The surface covered by this 74-residue minibinder was a largely helical patch of a carboxymuconolactone decarboxylase family protein from a candidate division NC10 bacterium. It combined alanine, valine, leucine and proline side chains with several polar and charged groups.

Target sequence: MAARLPYLDRAQVGPEIQSVFDALQKASGRVLNFYRLMAHHARSVAPFLAWYPQLREGPLDLKLRYLAYVRASQLNRCRYCVAHNGAAARRVGVSREQLDALADFPTSPLFSELDRLVLRYAEEMTIRVQVDPALVETLRAHLDPEALVQLTLTVAAANFTNRFNEALGTELEFEEARHG

Starting binder: NLDDDIQDYKDTIKLFILMLKAFAENPDISKLKTSEELYKAAKKVADENGFKPKEKVKRTVVVPVKAFLRHAGI

The predicted pose of the binder on its target:
């Protein structure tokens, strides 16, 4: 399905966004369609990029971060976020088998006890918004307050990007290229 | 006061964008790992662009720049 707004290109944005797009191109090899849509609200792009990467900083194991992010994205049926964050998960050591088994996490032997708690947290935050206080208490035995807040922000950010991409119909970049 | 705080925020966003521009033009900036190295880069970038933000802005911009350089590839 085509996006509900045009993807802005470098030629269609002002000098500040051009600089941001050039940096994204250099860092990632492309400007993701997510940013090309966000750029319609130009003032949001730089503050988002000043904040969003910081969610990877902190005591939370990056594998746990990506398990939670991808699971939330699966539950919200965001193909865009599953594909990009699944690829990113692979780069930090989450196996393809783990990604394929996420829906079975309560019983799959591929996940540790802590993995399962984190995945349940992502599920409750995504489906029910409210999290069972007993789950929070159990997680506190494994994660210090900074790590728990990092996890919480990660799942909230996943829901944020899932909603943005699904509301605007953000296409995977190779699928958009086939249309054009 | 409030006006100064507003200006410091605007200056921080501007310097962040200038640092991204500098990174796009010279990817060797991604090899800078320490806060001190990035602060020196922030001073140089500001000077090269005729931009005179407060020293605290040059120090604080290091935080989002460091995170961007480490993680922008998602």
């Amino acid at each position: 399905m085509a996006a509900r707004l045009p993807y802005l290109d470098r030629a269609q944005v002002g000098p500040e966004i051009q600089s941001v797009f050039d940096a994204l191109q250099k860092a990632s090899g492309r400007v993701l369609n997510f940013y090309r849509l966000m750029a319609h609200h130009a003032r949001s792009v730089a503050p988002f990029l000043a904040w969003y990467p910081q969610l990877r900083e902190g005591p939370l194991d990056l594998k746990l971060r990506y398990l939670a992010y991808v699971r939330a994205s699966q539950l919200n049926r965001c193909r865009y976020c599953v594909a990009h964050n699944g690829a990113a998960a692979r780069r930090v050591g989450v196996s393809r088998e783990q990604l394929d088994a996420l829906a079975d996490f309560p019983t799959s032997p591929l996940f540790s006890e802590l993995d399962r708690l984190v995945l349940r947290y992502a599920e409750e935050m995504t489906i029910r918004v409210q999290v069972d206080p007993a789950l929070v208490e159990t997680l506190r035995a494994h994660l210090d307050p900074e790590a728990l807040v990092q996890l919480t922000l990660t799942v909230a950010a996943a829901n944020f990007t899932n909603r943005f991409n699904e509301a605007l119909g953000t296409e995977l970049e190779f699928e958009e290229a086939r249309h054009g | 006061n409030l006006d100064d705080d507003i200006q410091d925020y605007k200056d921080t966003i501007k310097l962040f964008i200038l640092m991204l521009k500098a990174f796009a033009e010279n990817p060797d900036i991604s090899k800078l790992k320490t806060s001190e190295e990035l602060y020196k880069a922030a001073k140089k970038v500001a000077d090269e662009n005729g931009f005179k933000p407060k020293e605290k802005v040059k120090r604080t911009v290091v935080v989002p720049v460091k995170a961007f350089l480490r993680h922008a590839g998602i």

The binder engaged this patch through helix 1, helix 4 and the C-terminal loop. All structures and binding outcomes were predictions, with no experimental measurements behind them. Each round was compared with the parent, the best design up to that point, and mutations were carried forward only where stated.

For p.Lys21Ser + p.Arg70Tyr, the predicted binding verdict was unfavorable. In helix 1, serine only grazed target Ser19, against which lysine had rested. In helix 4, tyrosine gave up the salt bridge to target Glu57 and found no stable replacement. Either loss could have contributed.

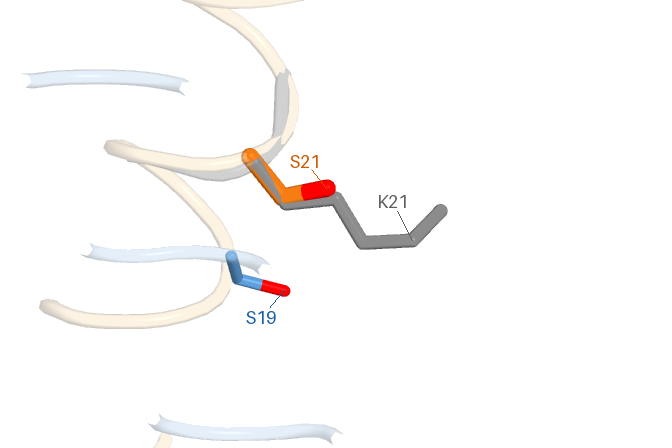
Binder p.Lys21Ser beside target Ser19, with the old side chain gray, the new one orange and the target blue. These views use one predicted model apiece and draw its polar contacts as dashes; some don't hold up in repeat predictions, and the text doesn't count them.

The mutation p.Leu20Lys was a large computed regression from the parent. Both side chains lay against target Val20 and Ala23 from helix 1, so the likely cost was placing a charge in nonpolar surroundings.

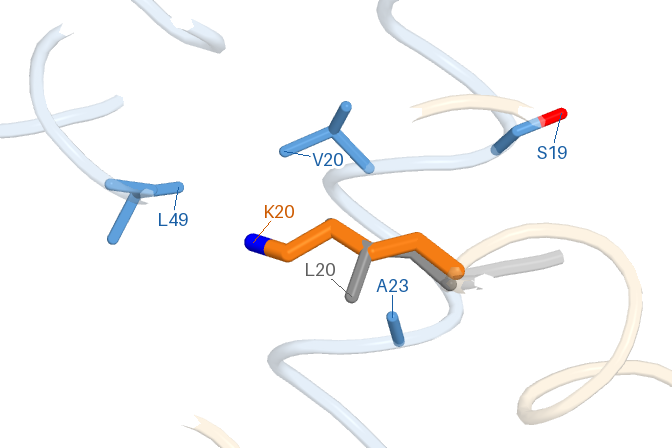
Binder p.Leu20Lys with target Ser19, Val20, Ala23 and Leu49.

Introducing p.Ile17His + p.Ile74Trp lowered predicted affinity. Histidine kept the helix 1 contacts with target Glu16 and Ala46. At the C terminus, tryptophan replaced glancing contacts with packing against target Leu32, Phe34, Tyr80 and His84, while binder Ala72 gained target Ala27. These gains did not explain the decline, which may have reflected histidine's polarity or tryptophan's bulk.

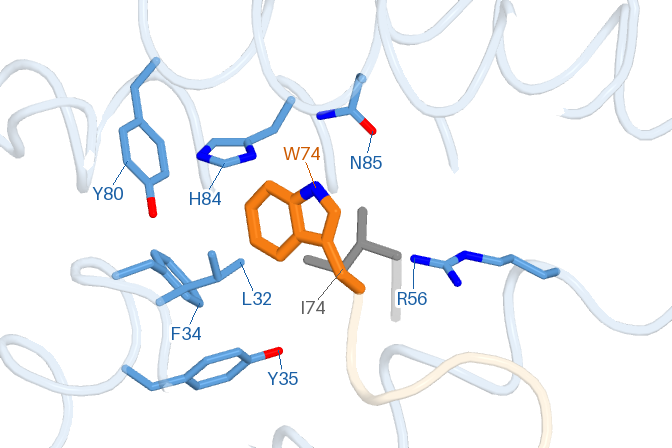
Binder p.Ile74Trp with target residues including Leu32, Phe34, Tyr80 and His84.

What p.Phe68Leu produced was much weaker modelled binding. The helix 4 phenylalanine had spanned target Ala23, Leu24 and Leu49. Leucine kept Leu49 and reached target Pro53 but lost the other two, suggesting that the larger ring was needed to bridge this hydrophobic surface.

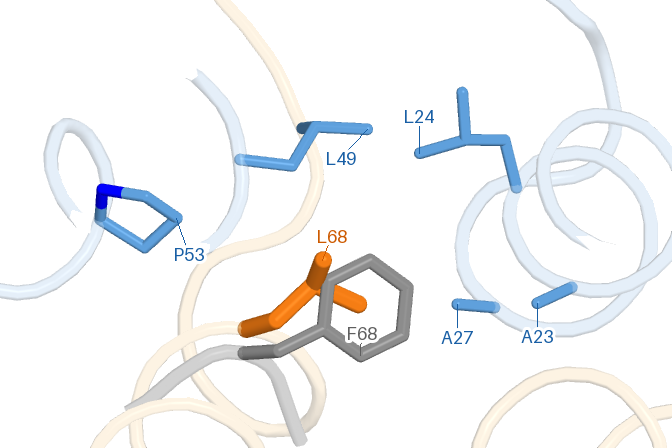
Binder p.Phe68Leu with target Ala23, Leu24, Ala27, Leu49 and Pro53.

The pair p.Ile17Leu + p.Phe23Tyr seemed about neutral for predicted binding. Both conservative helix 1 mutations preserved their target partners: Glu16 and Ala46 for leucine, and Ala23, Lys26 and Ala27 for tyrosine. Binder Leu20 lost contact with target Val20.

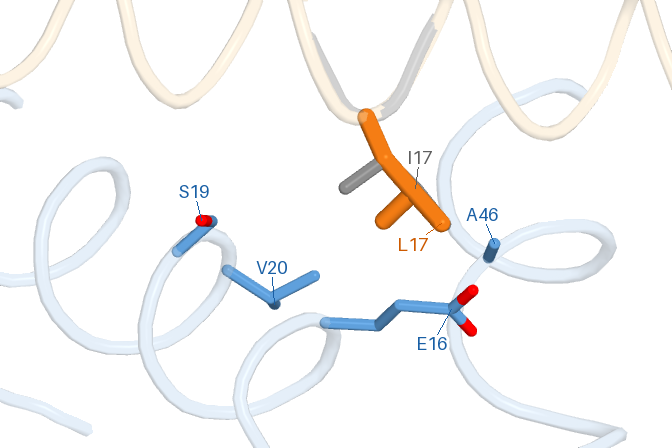
Binder p.Ile17Leu with target Glu16, Ser19, Val20 and Ala46.

For p.Ala72Pro, the computed verdict was favorable, and the mutation was retained. The loop alanine had only brushed target Ala27 and Ser28, whereas proline settled against Ala27, and binder Gly73 gained a backbone hydrogen bond to target Arg56. Proline's restricted backbone may have held the loop in a suitable shape.

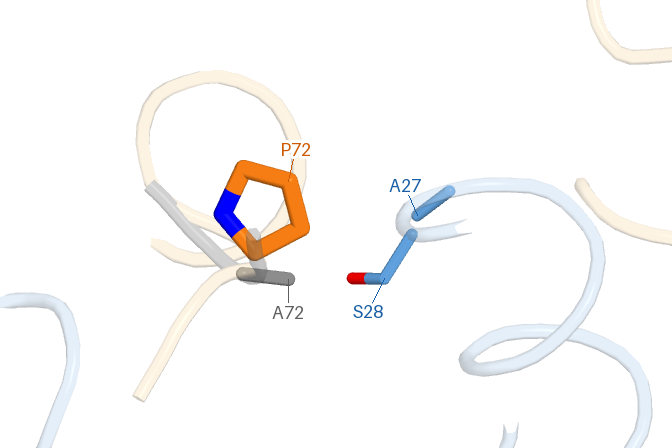
Binder p.Ala72Pro with target Ala27 and Ser28.

The mutation p.Arg70Lys brought essentially no predicted change from the new parent. Lysine lay against target Glu57 and maintained the salt bridge, suggesting that either positive side chain could serve.

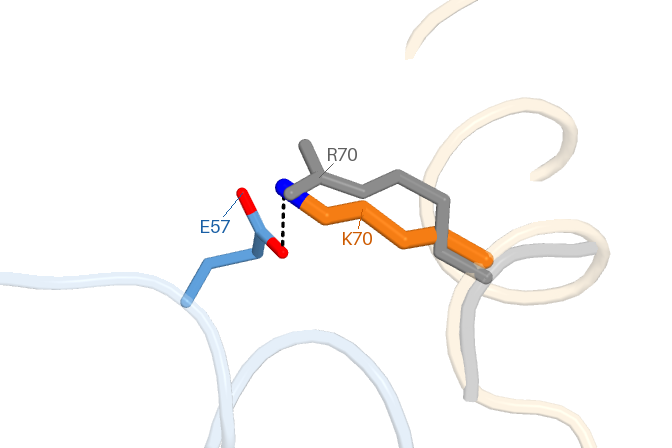
Binder p.Arg70Lys with target Glu57.

Introducing p.Tyr9Phe + p.Phe23Tyr raised expected affinity, and both helix 1 mutations entered the parent. Binder position 9 lost its marginal contact with target Pro47, while Tyr23 kept the ring's packing against target Ala23, Lys26 and Ala27. The contacts offered no clear explanation, and neither mutation was tested alone.

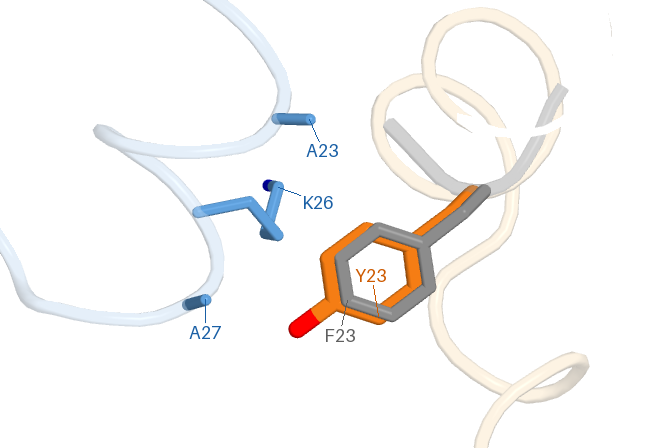
Binder p.Phe23Tyr with target Ala23, Lys26 and Ala27.

What p.Asp5Ala + p.Val63Ala produced was tighter predicted binding, and both were kept. Before and after, binder position 5 in helix 1 had no lasting target contact, and position 63 in helix 4 only skimmed target Gln54. Alanine's preference for helices may have stabilized the binder itself.

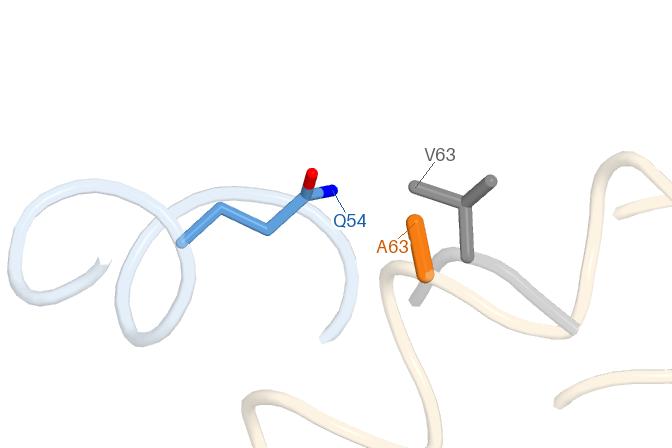
Binder p.Val63Ala with target Gln54.

The pair p.Pro27Asp + p.His71Trp appeared roughly neutral for modelled binding. In helix 2, aspartate replaced packing against target Lys26 with a salt bridge, and binder Tyr23 gained a backbone hydrogen bond to that lysine. The loop tryptophan kept histidine's contacts with target Arg56 and Glu57, including the hydrogen bond to Glu57, and added target Pro53 and Leu62. The extra contacts brought no evident benefit.

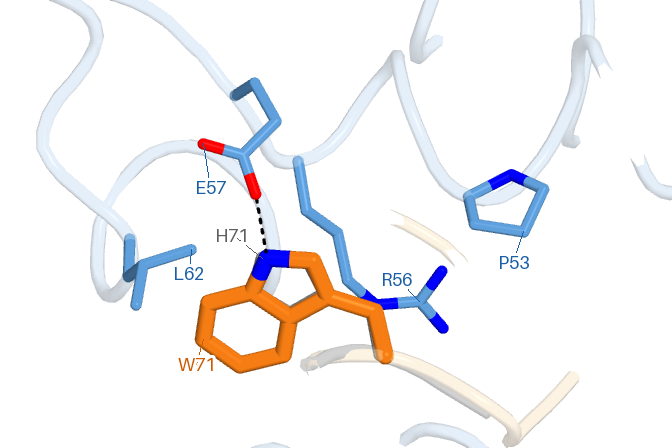
Binder p.His71Trp with target Pro53, Arg56, Glu57 and Leu62.

For p.Ile13Val + p.Ala67Pro, the predicted verdict was strongly unfavorable. In helix 1, valine lost target Pro47 and scarcely reached target Ala46. Proline kept target Pro53 and Gln54 and added Glu57. Elsewhere, backbone hydrogen bonds formed, but binder Pro27 lost target Lys26 and binder Phe68 lost target Ala27. Proline lacks an amide hydrogen and may have distorted helix 4, although the shorter valine could also have contributed.

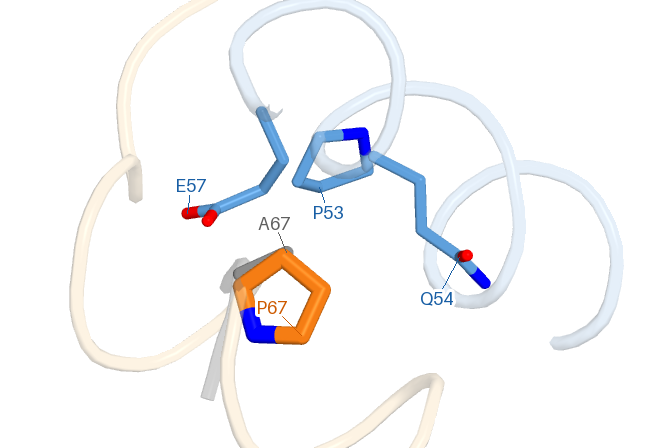
Binder p.Ala67Pro with target Pro53, Gln54 and Glu57.

The combination p.Phe9Tyr + p.Glu37Ala showed little computed change from the parent. The restored tyrosine brushed target Pro47, binder position 37 in helix 3 remained without a stable target partner, and binder Ile74 gained a backbone hydrogen bond to target Asn85. Both mutated sites appeared peripheral.

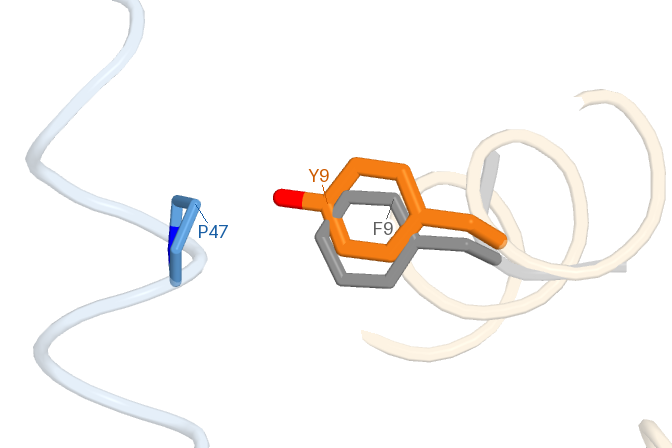
Binder p.Phe9Tyr with target Pro47.

Introducing p.Ala24Val + p.Ala63Lys left predicted affinity about the same. Valine in helix 1 kept target Asp22 and added target Ala23, while lysine still only grazed target Gln54. Gains elsewhere, including a backbone hydrogen bond from binder Pro72 to target Ser28, may have been offset by lost packing at binder Lys21 and Pro27.

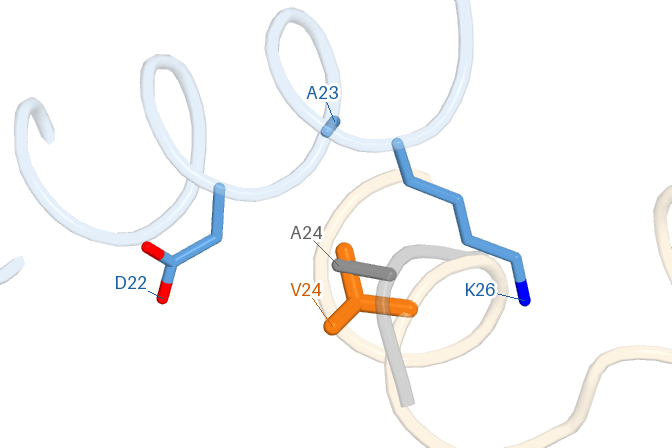
Binder p.Ala24Val with target Asp22, Ala23 and Lys26.

What p.Ile17Leu + p.Leu20Phe produced was weaker modelled binding. Leucine again preserved the contacts of binder position 17, but phenylalanine traded target Val20 for Leu49 while keeping Ala23. Because p.Ile17Leu had been tolerated in an earlier pair, a poorly fitting ring was the likelier cause, though this was not isolated.

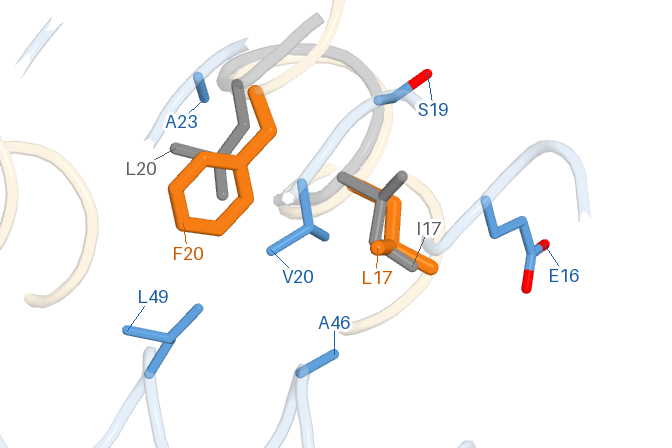
Binder p.Ile17Leu + p.Leu20Phe with target residues including Glu16, Val20, Ala23, Ala46 and Leu49.

The pair p.Arg70Ser + p.His71Tyr seemed to hurt predicted binding. Serine removed the salt bridge to target Glu57, and tyrosine stayed against target Arg56 and Glu57 without histidine's hydrogen bond. Losing both polar links to the glutamate plausibly outweighed new backbone hydrogen bonds at binder Tyr23 and Ile74.

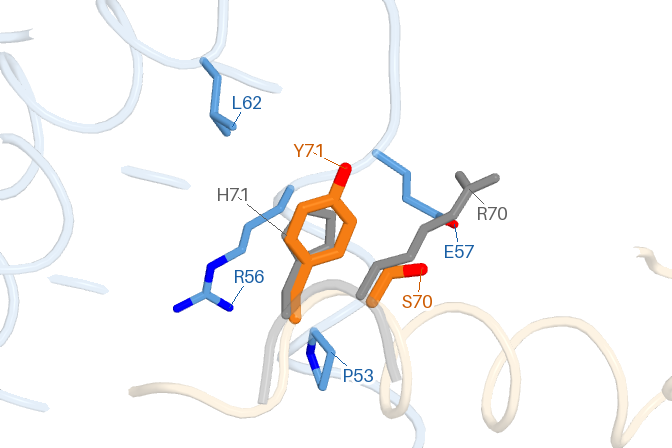
Binder p.Arg70Ser + p.His71Tyr with target Pro53, Arg56, Glu57 and Leu62.

The best design overall carried p.Asp5Ala + p.Tyr9Phe + p.Phe23Tyr + p.Val63Ala + p.Ala72Pro. It was predicted to bind far better than the starting binder, and its interface was modelled with confidence.

Final binder: NLDDAIQDFKDTIKLFILMLKAYAENPDISKLKTSEELYKAAKKVADENGFKPKEKVKRTVVAPVKAFLRHPGI

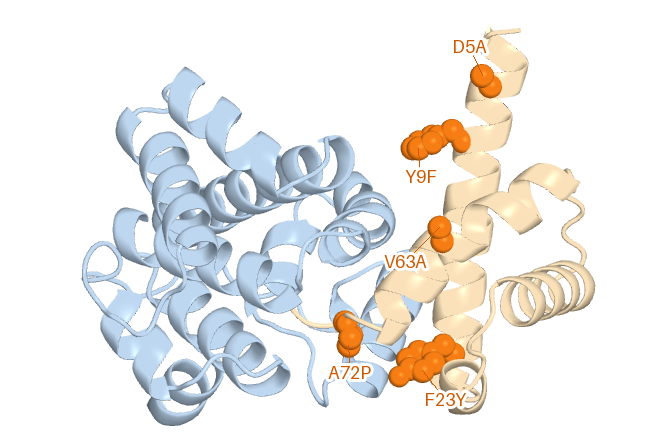
The final complex, with the target pale blue, the binder pale orange and side chains differing from the start as orange spheres.

The predictions favored a hydrophobic center with leucine at binder position 20 and phenylalanine at 68, together covering target Val20, Ala23, Leu24, Ala27 and Leu49. Binder Ile13, Phe16, Ile17, Pro64 and Ala67 extended that surface, and the aromatic Tyr23 hydrogen-bonded to the backbone of target Ala27. Target Glu57 appeared best served by a positive residue at binder position 70 and a hydrogen-bonding ring at 71. Proline at binder position 72, the only individually isolated gain, preceded Gly73 and Ile74, whose backbones bonded to target Arg56 while the isoleucine lay against a largely aromatic patch. Alanines at binder positions 5 and 63 were favored as a pair.

The predictions argued most clearly against lysine at binder position 20 and the smaller leucine at 68. On the less certain evidence of paired mutations, they also disfavored an aromatic ring at 20, proline at 67 with valine at 13, histidine at 17 with tryptophan at 74, and loss of the positive charge at 70.